# Nanobody substitutions against a bacterial UPF0033 domain

The nanobody covered a mostly helical surface of a bacterial UPF0033 domain-containing protein, where a hydrophobic patch lay beside several basic side chains. All structures and outcomes here were computed predictions, not experimental measurements.

Target sequence: MALKDQTPTETLDVLGRVCPYPLVLTKKQLEKMASGSILKILCDAPASAEDSIPRFAEKQGYEFESVKLEDKGYWELYIKKS

Starting nanobody: EVQLVESGGGLVQPGGSLRLSCAASGFDLYFYFMSWVRQAPGKGLEWIGRIILHVPPDYNPSLKSLVTISRDNSKNTLYLQMNSLRAEDTATYYCARGGDDIEAYYLEALGYWGQGTTVTVSS

Co-folded model of the target and the binder:
């Protein structure tokens, strides 16, 4: 079942933040969360949504999915903490 | 087991240059605020600058002309290049990893520190 179709454990709103802060805030939130939890992130910074956050999740071995909402002008990012 | 190990300190003449290294292990330094901080004998801690991701390094304005921060991600190593050194630059130099504090230039937000490397600038 895709992460985007599951109920997230937490939602982090980083709209309006620019690199590096969406990643910094994502890491801070993930440190508080239990293994197996799903974090949904609302991000409108392209460098963060398309590069730094996905690369961090990959490096950590976390599951990651991205949904770009063209009509709303931001991404919904999903990370499952392993 | 986050570890930071500084090296490259020593005795240098006034006007000289020196490059310090900080080898990081236990984490990928690219994704974290990494800072250089120094402490002159009998003085408080002085923040030098920081680097994260592809963002240009952020420097203490009073030191910006003297220092350059860089890193080699393939070696997981942070560097501090110092030029035109003066006696007042004599200090123990530390690398530190910031916590997740957004205002990482506050020294209290730096959660992991190396043991330091000593630079002595003397004629």
């Amino acid at each position: 079942m895709a992460l985007k179709d599951q109920t997230p454990t937490e939602t982090l709103d980083v709209l309006g933040r620019v690199c590096p802060y969406p990643l910094v805030l994502t890491k801070k939130q993930l440190e508080k969360m239990a293994s197996g939890s799903i974090l949904k992130i609302l991000c409108d910074a392209p460098a963060s949504a398309e590069d730094s956050i996905p690369r961090f999740a990959e490096k950590q071995g976390y599951e990651f999915e991205s949904v770009k909402l063209e009509d709303k002008g931001y991404w919904e990012l999903y990370i499952k903490k392993s | 087991e986050v570890q930071l190990v500084e090296s490259g300190g020593g005795l240098v003449q006034p006007g000289g240059s020196l490059r310090l290294s900080c080898a990081a292990s236990g984490f990928d330094l690219y994704f974290y605020f990494m800072s250089w901080v120094r402490q002159a004998p009998g003085k408080g801690l002085e923040w030098i600058g920081r680097i994260i991701l592809h963002v240009p390094p952020d420097y203490n304005p009073s030191l910006k002309s003297l220092v350059t921060i860089s890193r080699d991600n393939s070696k997981n190593t942070l560097y501090l290049q110092m030029n035109s050194l003066r006696a007042e630059d004599t200090a123990t130099y530390y690398c530190a990893r910031g916590g997740d504090d957004i205002e990482a230039y506050y020294l209290e937000a730096l959660g992991y520190w190396g043991q330091g490397t000593t630079v002595t600038v003397s004629s």

Numbering ran sequentially along each chain, not by an antibody scheme. In the starting complex, CDR1 reached from target P20 and Y21 to R55 and K59, CDR2 gathered around target P20, and CDR3 met target Y21, L25, K27 and K28. Each design was compared with its parent, the best design up to that point.

## Design 1: V55G/I102V/Y106G/L107I

The V55G/I102V/Y106G/L107I variant was predicted to form a much weaker complex than the parent. In the parent, CDR2 V55 rested against target C19 and P20, and CDR3 I102 against target Y21 and L25, while binder Y106 and L107 made no lasting contact. The variant could not be placed reliably. The glycines may have removed packing and loosened the loops, but no substitution was isolated. The parent was retained.

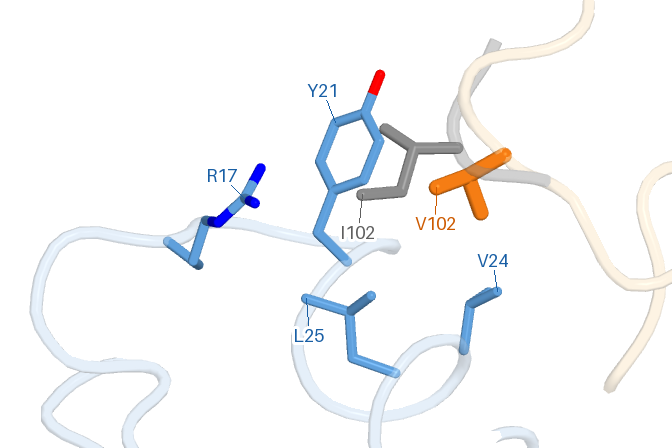
I102V is shown with the old side chain in gray, the new one in orange, and target R17, Y21, V24 and L25 in blue. Only one of the repeated predictions is pictured each time, with dashes for its possible hydrogen bonds; the description keeps to bonds found in a majority of the models.

## Design 2: A109G

Relative to the parent, A109G seemed to leave predicted complex formation about the same. This CDR3 position had no persistent contact with the target as either alanine or glycine, so its methyl group was apparently dispensable. The substitution was not carried forward.

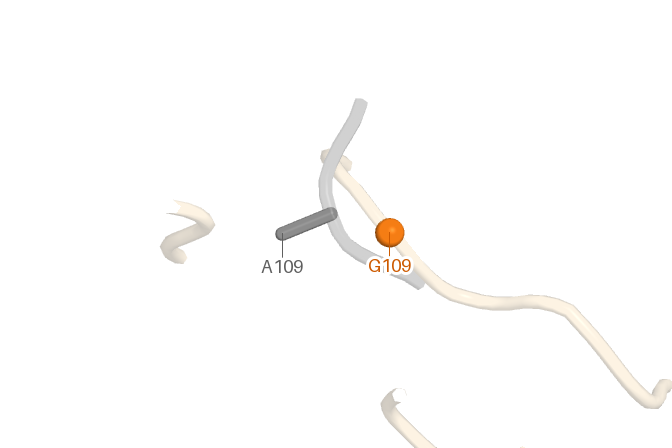
A109G is shown with no target residue close enough to be drawn.

## Design 3: V55I/I102V/Y106G/G111A

With V55I/I102V/Y106G/G111A, the binder's affinity was expected to rise. In CDR2, I55 touched target C19 and P20 as valine had. In CDR3, the shorter V102 kept target Y21 and L25 and added V24, which binder F33 no longer reached. Binder positions 106 and 111 made no steady contact before or after.

Valine may have fitted the hydrophobic helix face more neatly, although the gain belonged to the whole set. Because I102V and Y106G were tolerated here, V55G and L107I became the likelier causes of the loss in design 1. This design became the parent.

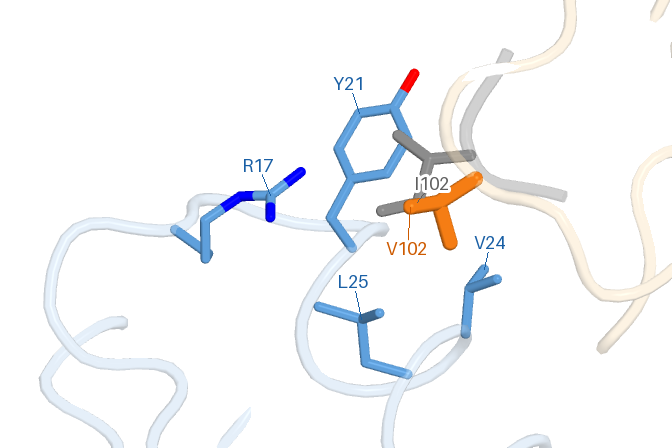
I102V is shown beside target R17, Y21, V24 and L25.

## Design 4: F31L/L53F/H54L/V102P

The entry for F31L/L53F/H54L/V102P was a large predicted regression from the parent. CDR1 F31 had lain against target L23, R55, F56 and K59, with a backbone hydrogen bond to K27. CDR2 L53 had met target P20, L23 and S52, binder H54 had grazed target R55, and CDR3 V102 had covered target Y21, V24 and L25. No dependable arrangement emerged for the variant. Reshaping several hydrophobic contacts at once probably spoiled the fit, and the set was dropped.

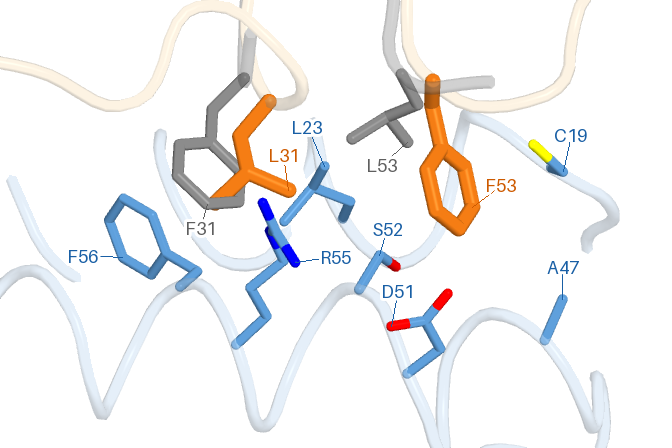
F31L and L53F are shown among target residues including L23, S52, R55 and F56.

## Design 5: V102W

The V102W variant was predicted to bind the target far worse. The parent's compact CDR3 valine sat against target Y21, V24 and L25, whereas the tryptophan variant had no well-defined binding mode. The indole was probably too bulky for that stretch of helix. Valine stayed.

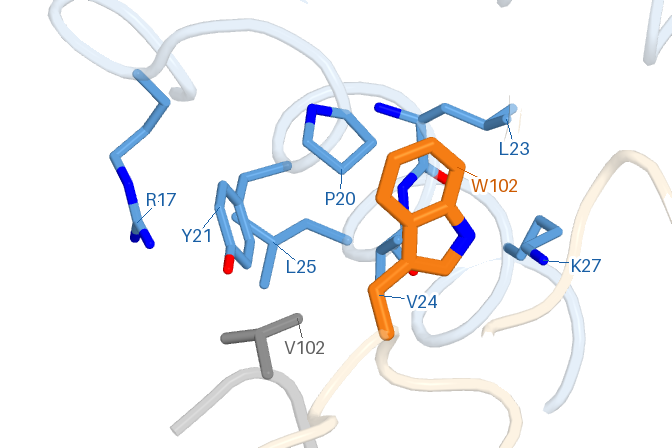
V102W is laid onto the parent's pose, near target residues including Y21, V24 and L25.

## Design 6: V102P/A109N

In this binder, V102P/A109N reduced predicted binding. CDR3 P102 still touched target Y21 and L25 but lost V24, which binder F33 picked up. Binder N109, like the alanine before it, made no stable contact. Proline may have constrained the loop and covered the helix less well, though an effect of the asparagine could not be excluded. Neither was kept.

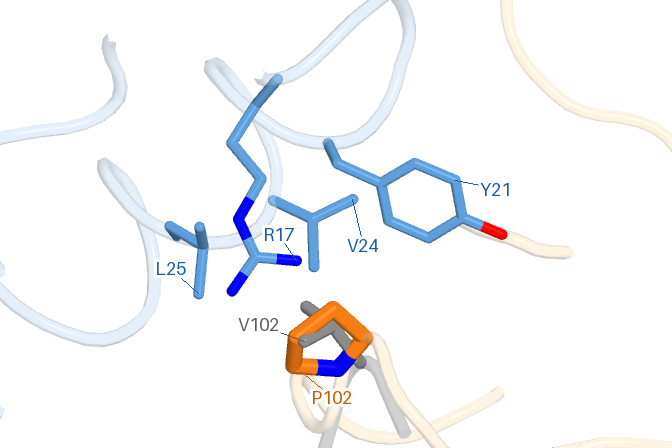
V102P is shown beside target R17, Y21, V24 and L25.

## Design 7: I52F/A111G

The modelled complex with the I52F/A111G variant was far weaker than the parent's. CDR2 I52 had pressed against target P20, while CDR3 A111 had no regular partner on the target. The variant's position was too uncertain to assign contacts. Since the starting design had formed an interface with G111, the likelier problem was a rigid phenyl ring crowding the target proline. The parent was unchanged.

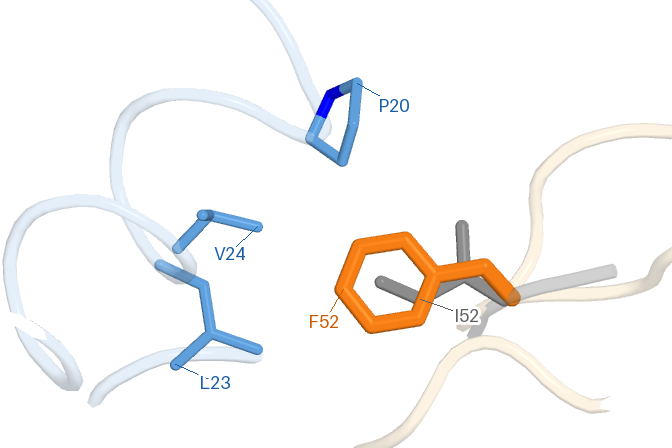
I52F is shown with target P20, L23 and V24.

## Design 8: D28E/F31Y/Y32H/D100Q

Relative to the parent, D28E/F31Y/Y32H/D100Q was predicted to strongly disfavor complex formation. In CDR1, D28 had formed a salt bridge with target K59, F31 had nestled against target L23, R55, F56 and K59, and Y32 had touched target K27. CDR3 D100 had rested on target K28, near the like charge of target E31.

The variant gave no trustworthy complex. Any relief from neutralizing D100 may have been outweighed by a longer acid at binder position 28 or a hydroxyl in the hydrophobic surroundings of position 31. These effects were not separated, and the set was discarded.

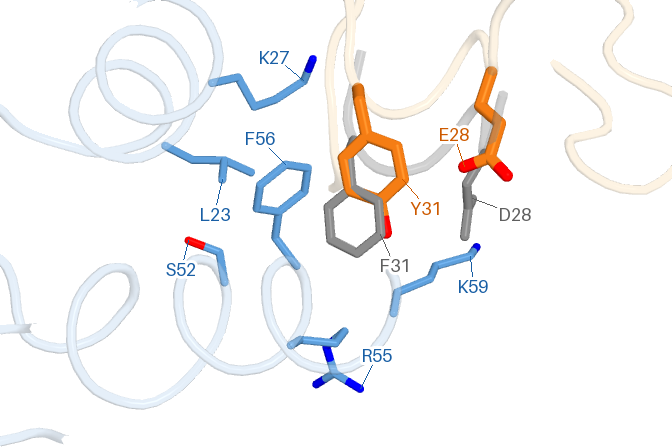
F31Y and D28E are shown with target L23, K27, S52, R55, F56 and K59.

## Design 9: I52V

With I52V, the binder's affinity was expected to fall sharply. The substitution shortened by one carbon the CDR2 side chain that met target P20, and the nanobody no longer settled into a clear orientation. This suggested that the contact needed isoleucine's full reach, so I52 remained.

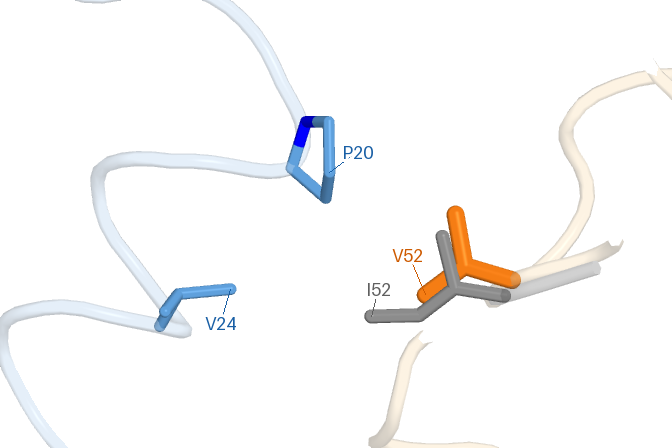
I52V is shown beside target P20 and V24.

## Design 10: I52Y

The entry for I52Y was a steep regression in predicted binding. A large aromatic side chain with a polar tip replaced the CDR2 isoleucine against target P20, leaving no reliable interface. With valine also disfavored, the site appeared to require a particular size and shape as well as hydrophobicity. The parent was retained.

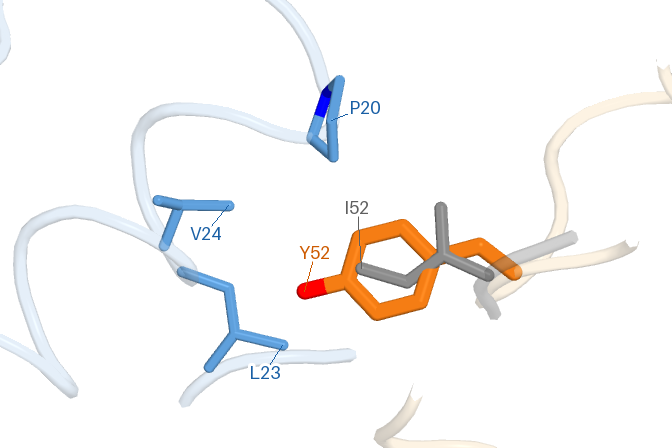
I52Y is shown with target P20, L23 and V24.

## Design 11: I55V/A109G

The I55V/A109G variant was predicted to bind the target better. The restored CDR2 valine kept the contacts with target C19 and P20, and CDR3 G109 had no steady contact of its own. Elsewhere, binder D100 gained a salt bridge with target K27, while binder Y32 largely withdrew from that lysine.

A small loop adjustment may have favored the charge pair. A109G alone had been neutral, but in a different parent, so neither substitution could take sole credit. Both were carried into the new parent.

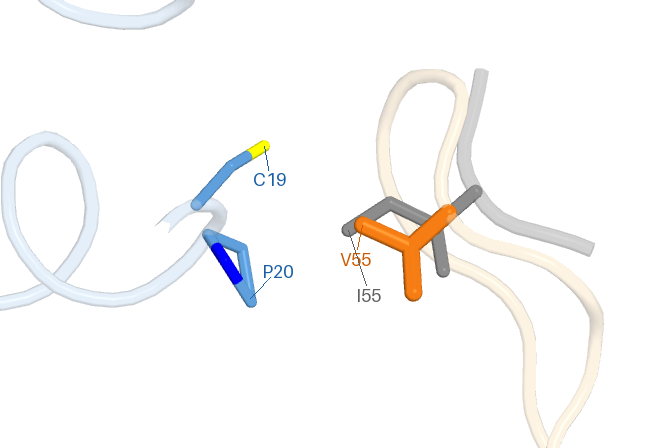
I55V is shown beside target C19 and P20.

## Design 12: Y32I/F33I/R50I/I52P

In this binder, Y32I/F33I/R50I/I52P greatly reduced computed binding. CDR1 F33 had covered target P20 and Y21, and CDR2 I52 had shared that proline. Binder Y32 and R50 had only brushed target K27 and Y21, respectively. No convincing placement was found for the variant. Losing I52 could have been enough, given its sensitivity, and removing the F33 ring may have added to the damage. The set was dropped.

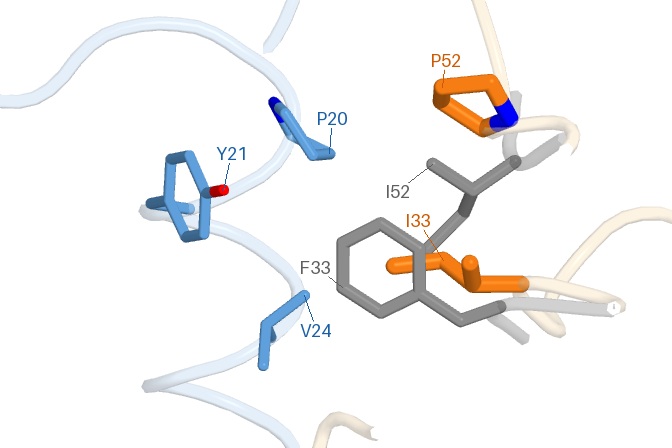
F33I and I52P are laid onto the parent's pose beside target P20, Y21 and V24.

## Design 13: I52Y/V102I

The I52Y/V102I variant was predicted to hold the target much less tightly than the parent. Binder I52 had contacted target P20, and binder V102 had contacted target Y21, V24 and L25, but the variant's contacts could not be resolved. I52Y alone had caused a large loss, and restoring the starting isoleucine in CDR3 did not rescue it. The parent stood.

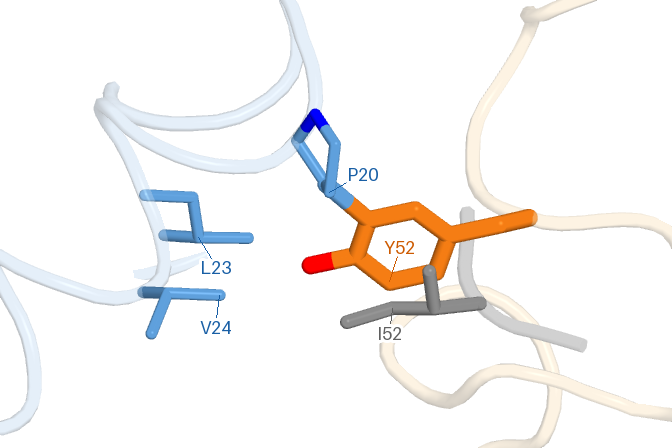
I52Y is shown near target P20, L23 and V24.

## Design 14: F33G/R50F

Relative to the parent, F33G/R50F seemed to heavily disfavor the modelled complex. Glycine removed the CDR1 ring that lay on target P20 and Y21, and phenylalanine replaced a CDR2 arginine that only skimmed target Y21. The binding geometry became uncertain. A ring at binder position 50 apparently could not stand in for F33, though losing the arginine may also have mattered. Neither was kept.

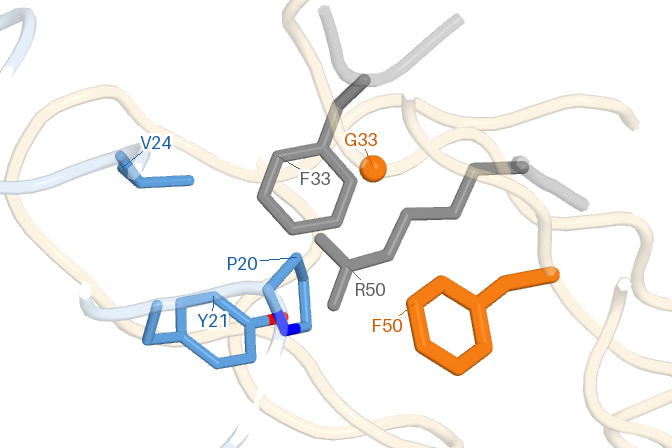
F33G and R50F are shown with target P20, Y21 and V24.

## Design 15: D28E/I52F/V55I/V102P

With D28E/I52F/V55I/V102P, affinity was expected to drop far below the parent's. All three loops were altered: D28 had paired with target K59, I52 and V55 had met target P20, and V102 had lain on target Y21, V24 and L25. No credible arrangement remained. Earlier designs had kept an interface with I55 or P102, which pointed toward I52F or D28E without isolating either. The set was discarded.

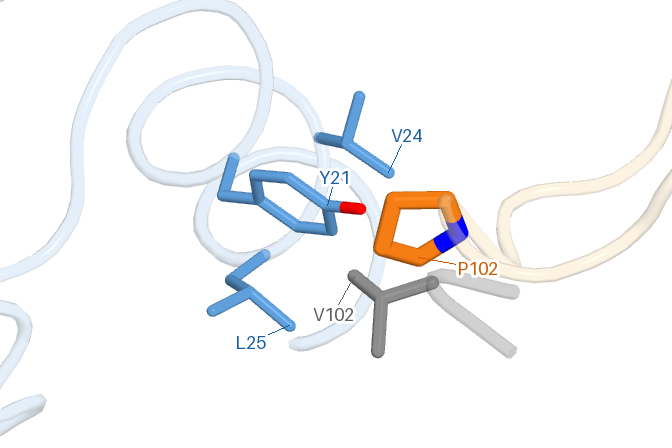
V102P is shown beside target Y21, V24 and L25.

## Design 16: D28Y

The entry for D28Y was a major predicted regression from the parent. The CDR1 aspartate had leaned on target K59 and formed a salt bridge with it, whereas the variant could not be positioned with confidence. Tyrosine removed the negative charge and added bulk, either of which could have explained the loss. Aspartate stayed.

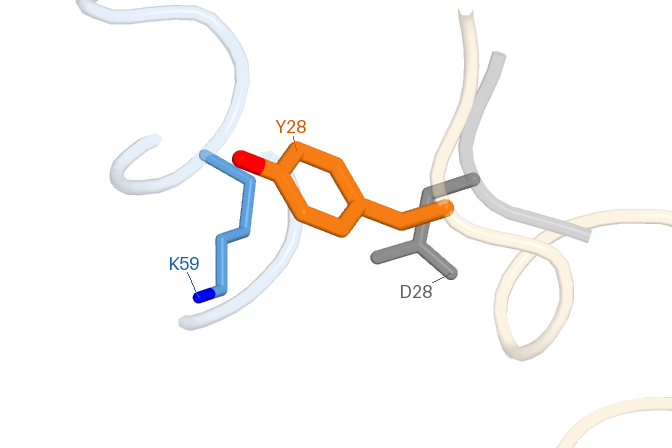
D28Y is shown next to target K59.

## Design 17: A111E

The A111E variant was predicted to bind the target better. Neither alanine nor glutamate at this CDR3 position made a lasting target contact, although binder F33 regained its contact with target V24. The contacts offered no direct explanation, leaving a loop shift or distant attraction to the target's basic residues as possibilities. A111E was kept.

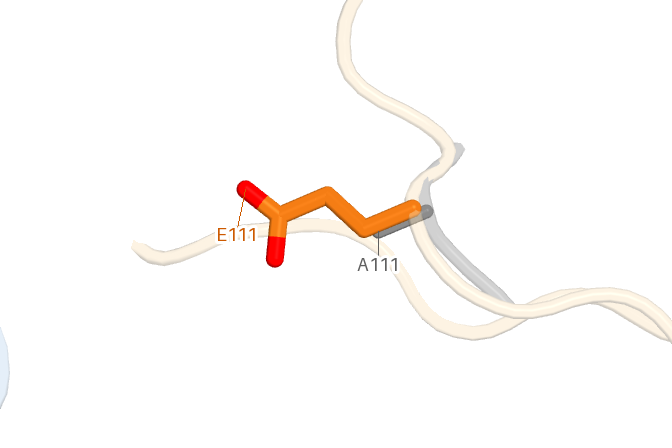
A111E is shown with no target residue near enough to be drawn.

## What the predictions favored

Design 17 was the best overall and was predicted to bind far better than the start, with a confidently modelled interface. Its net substitutions were I102V/Y106G/A109G/G111E, all in CDR3.

Final nanobody: EVQLVESGGGLVQPGGSLRLSCAASGFDLYFYFMSWVRQAPGKGLEWIGRIILHVPPDYNPSLKSLVTISRDNSKNTLYLQMNSLRAEDTATYYCARGGDDVEAYGLEGLEYWGQGTTVTVSS

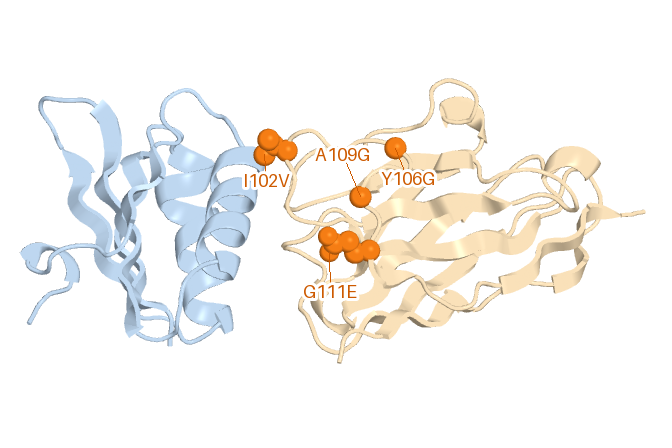
The whole final complex is shown with the target in pale blue, the binder in pale orange, and side chains that differ from the start as orange spheres.

The predictions favored a closely fitted hydrophobic cluster around target P20, made of binder F33 and the aliphatic I52, L53 and V55. Alongside it, the ring of binder F31 covered target L23, R55, F56 and K59, and a small branched residue at binder position 102 suited target Y21, V24 and L25. Acids complemented the lysines, with binder D28 pairing with target K59 and binder D100 with target K27, while binder Y30 rested on target R55. Glutamate was favored at binder position 111 despite having no steady contact.

The clearest changes to avoid in the binder were shortening I52 or making it aromatic, placing tryptophan at 102, and exchanging the acid at 28 for tyrosine. Replacing F31 or F33, or introducing glycine at 55 or proline at 102, also accompanied weaker predicted binding, though these were tried only in combination.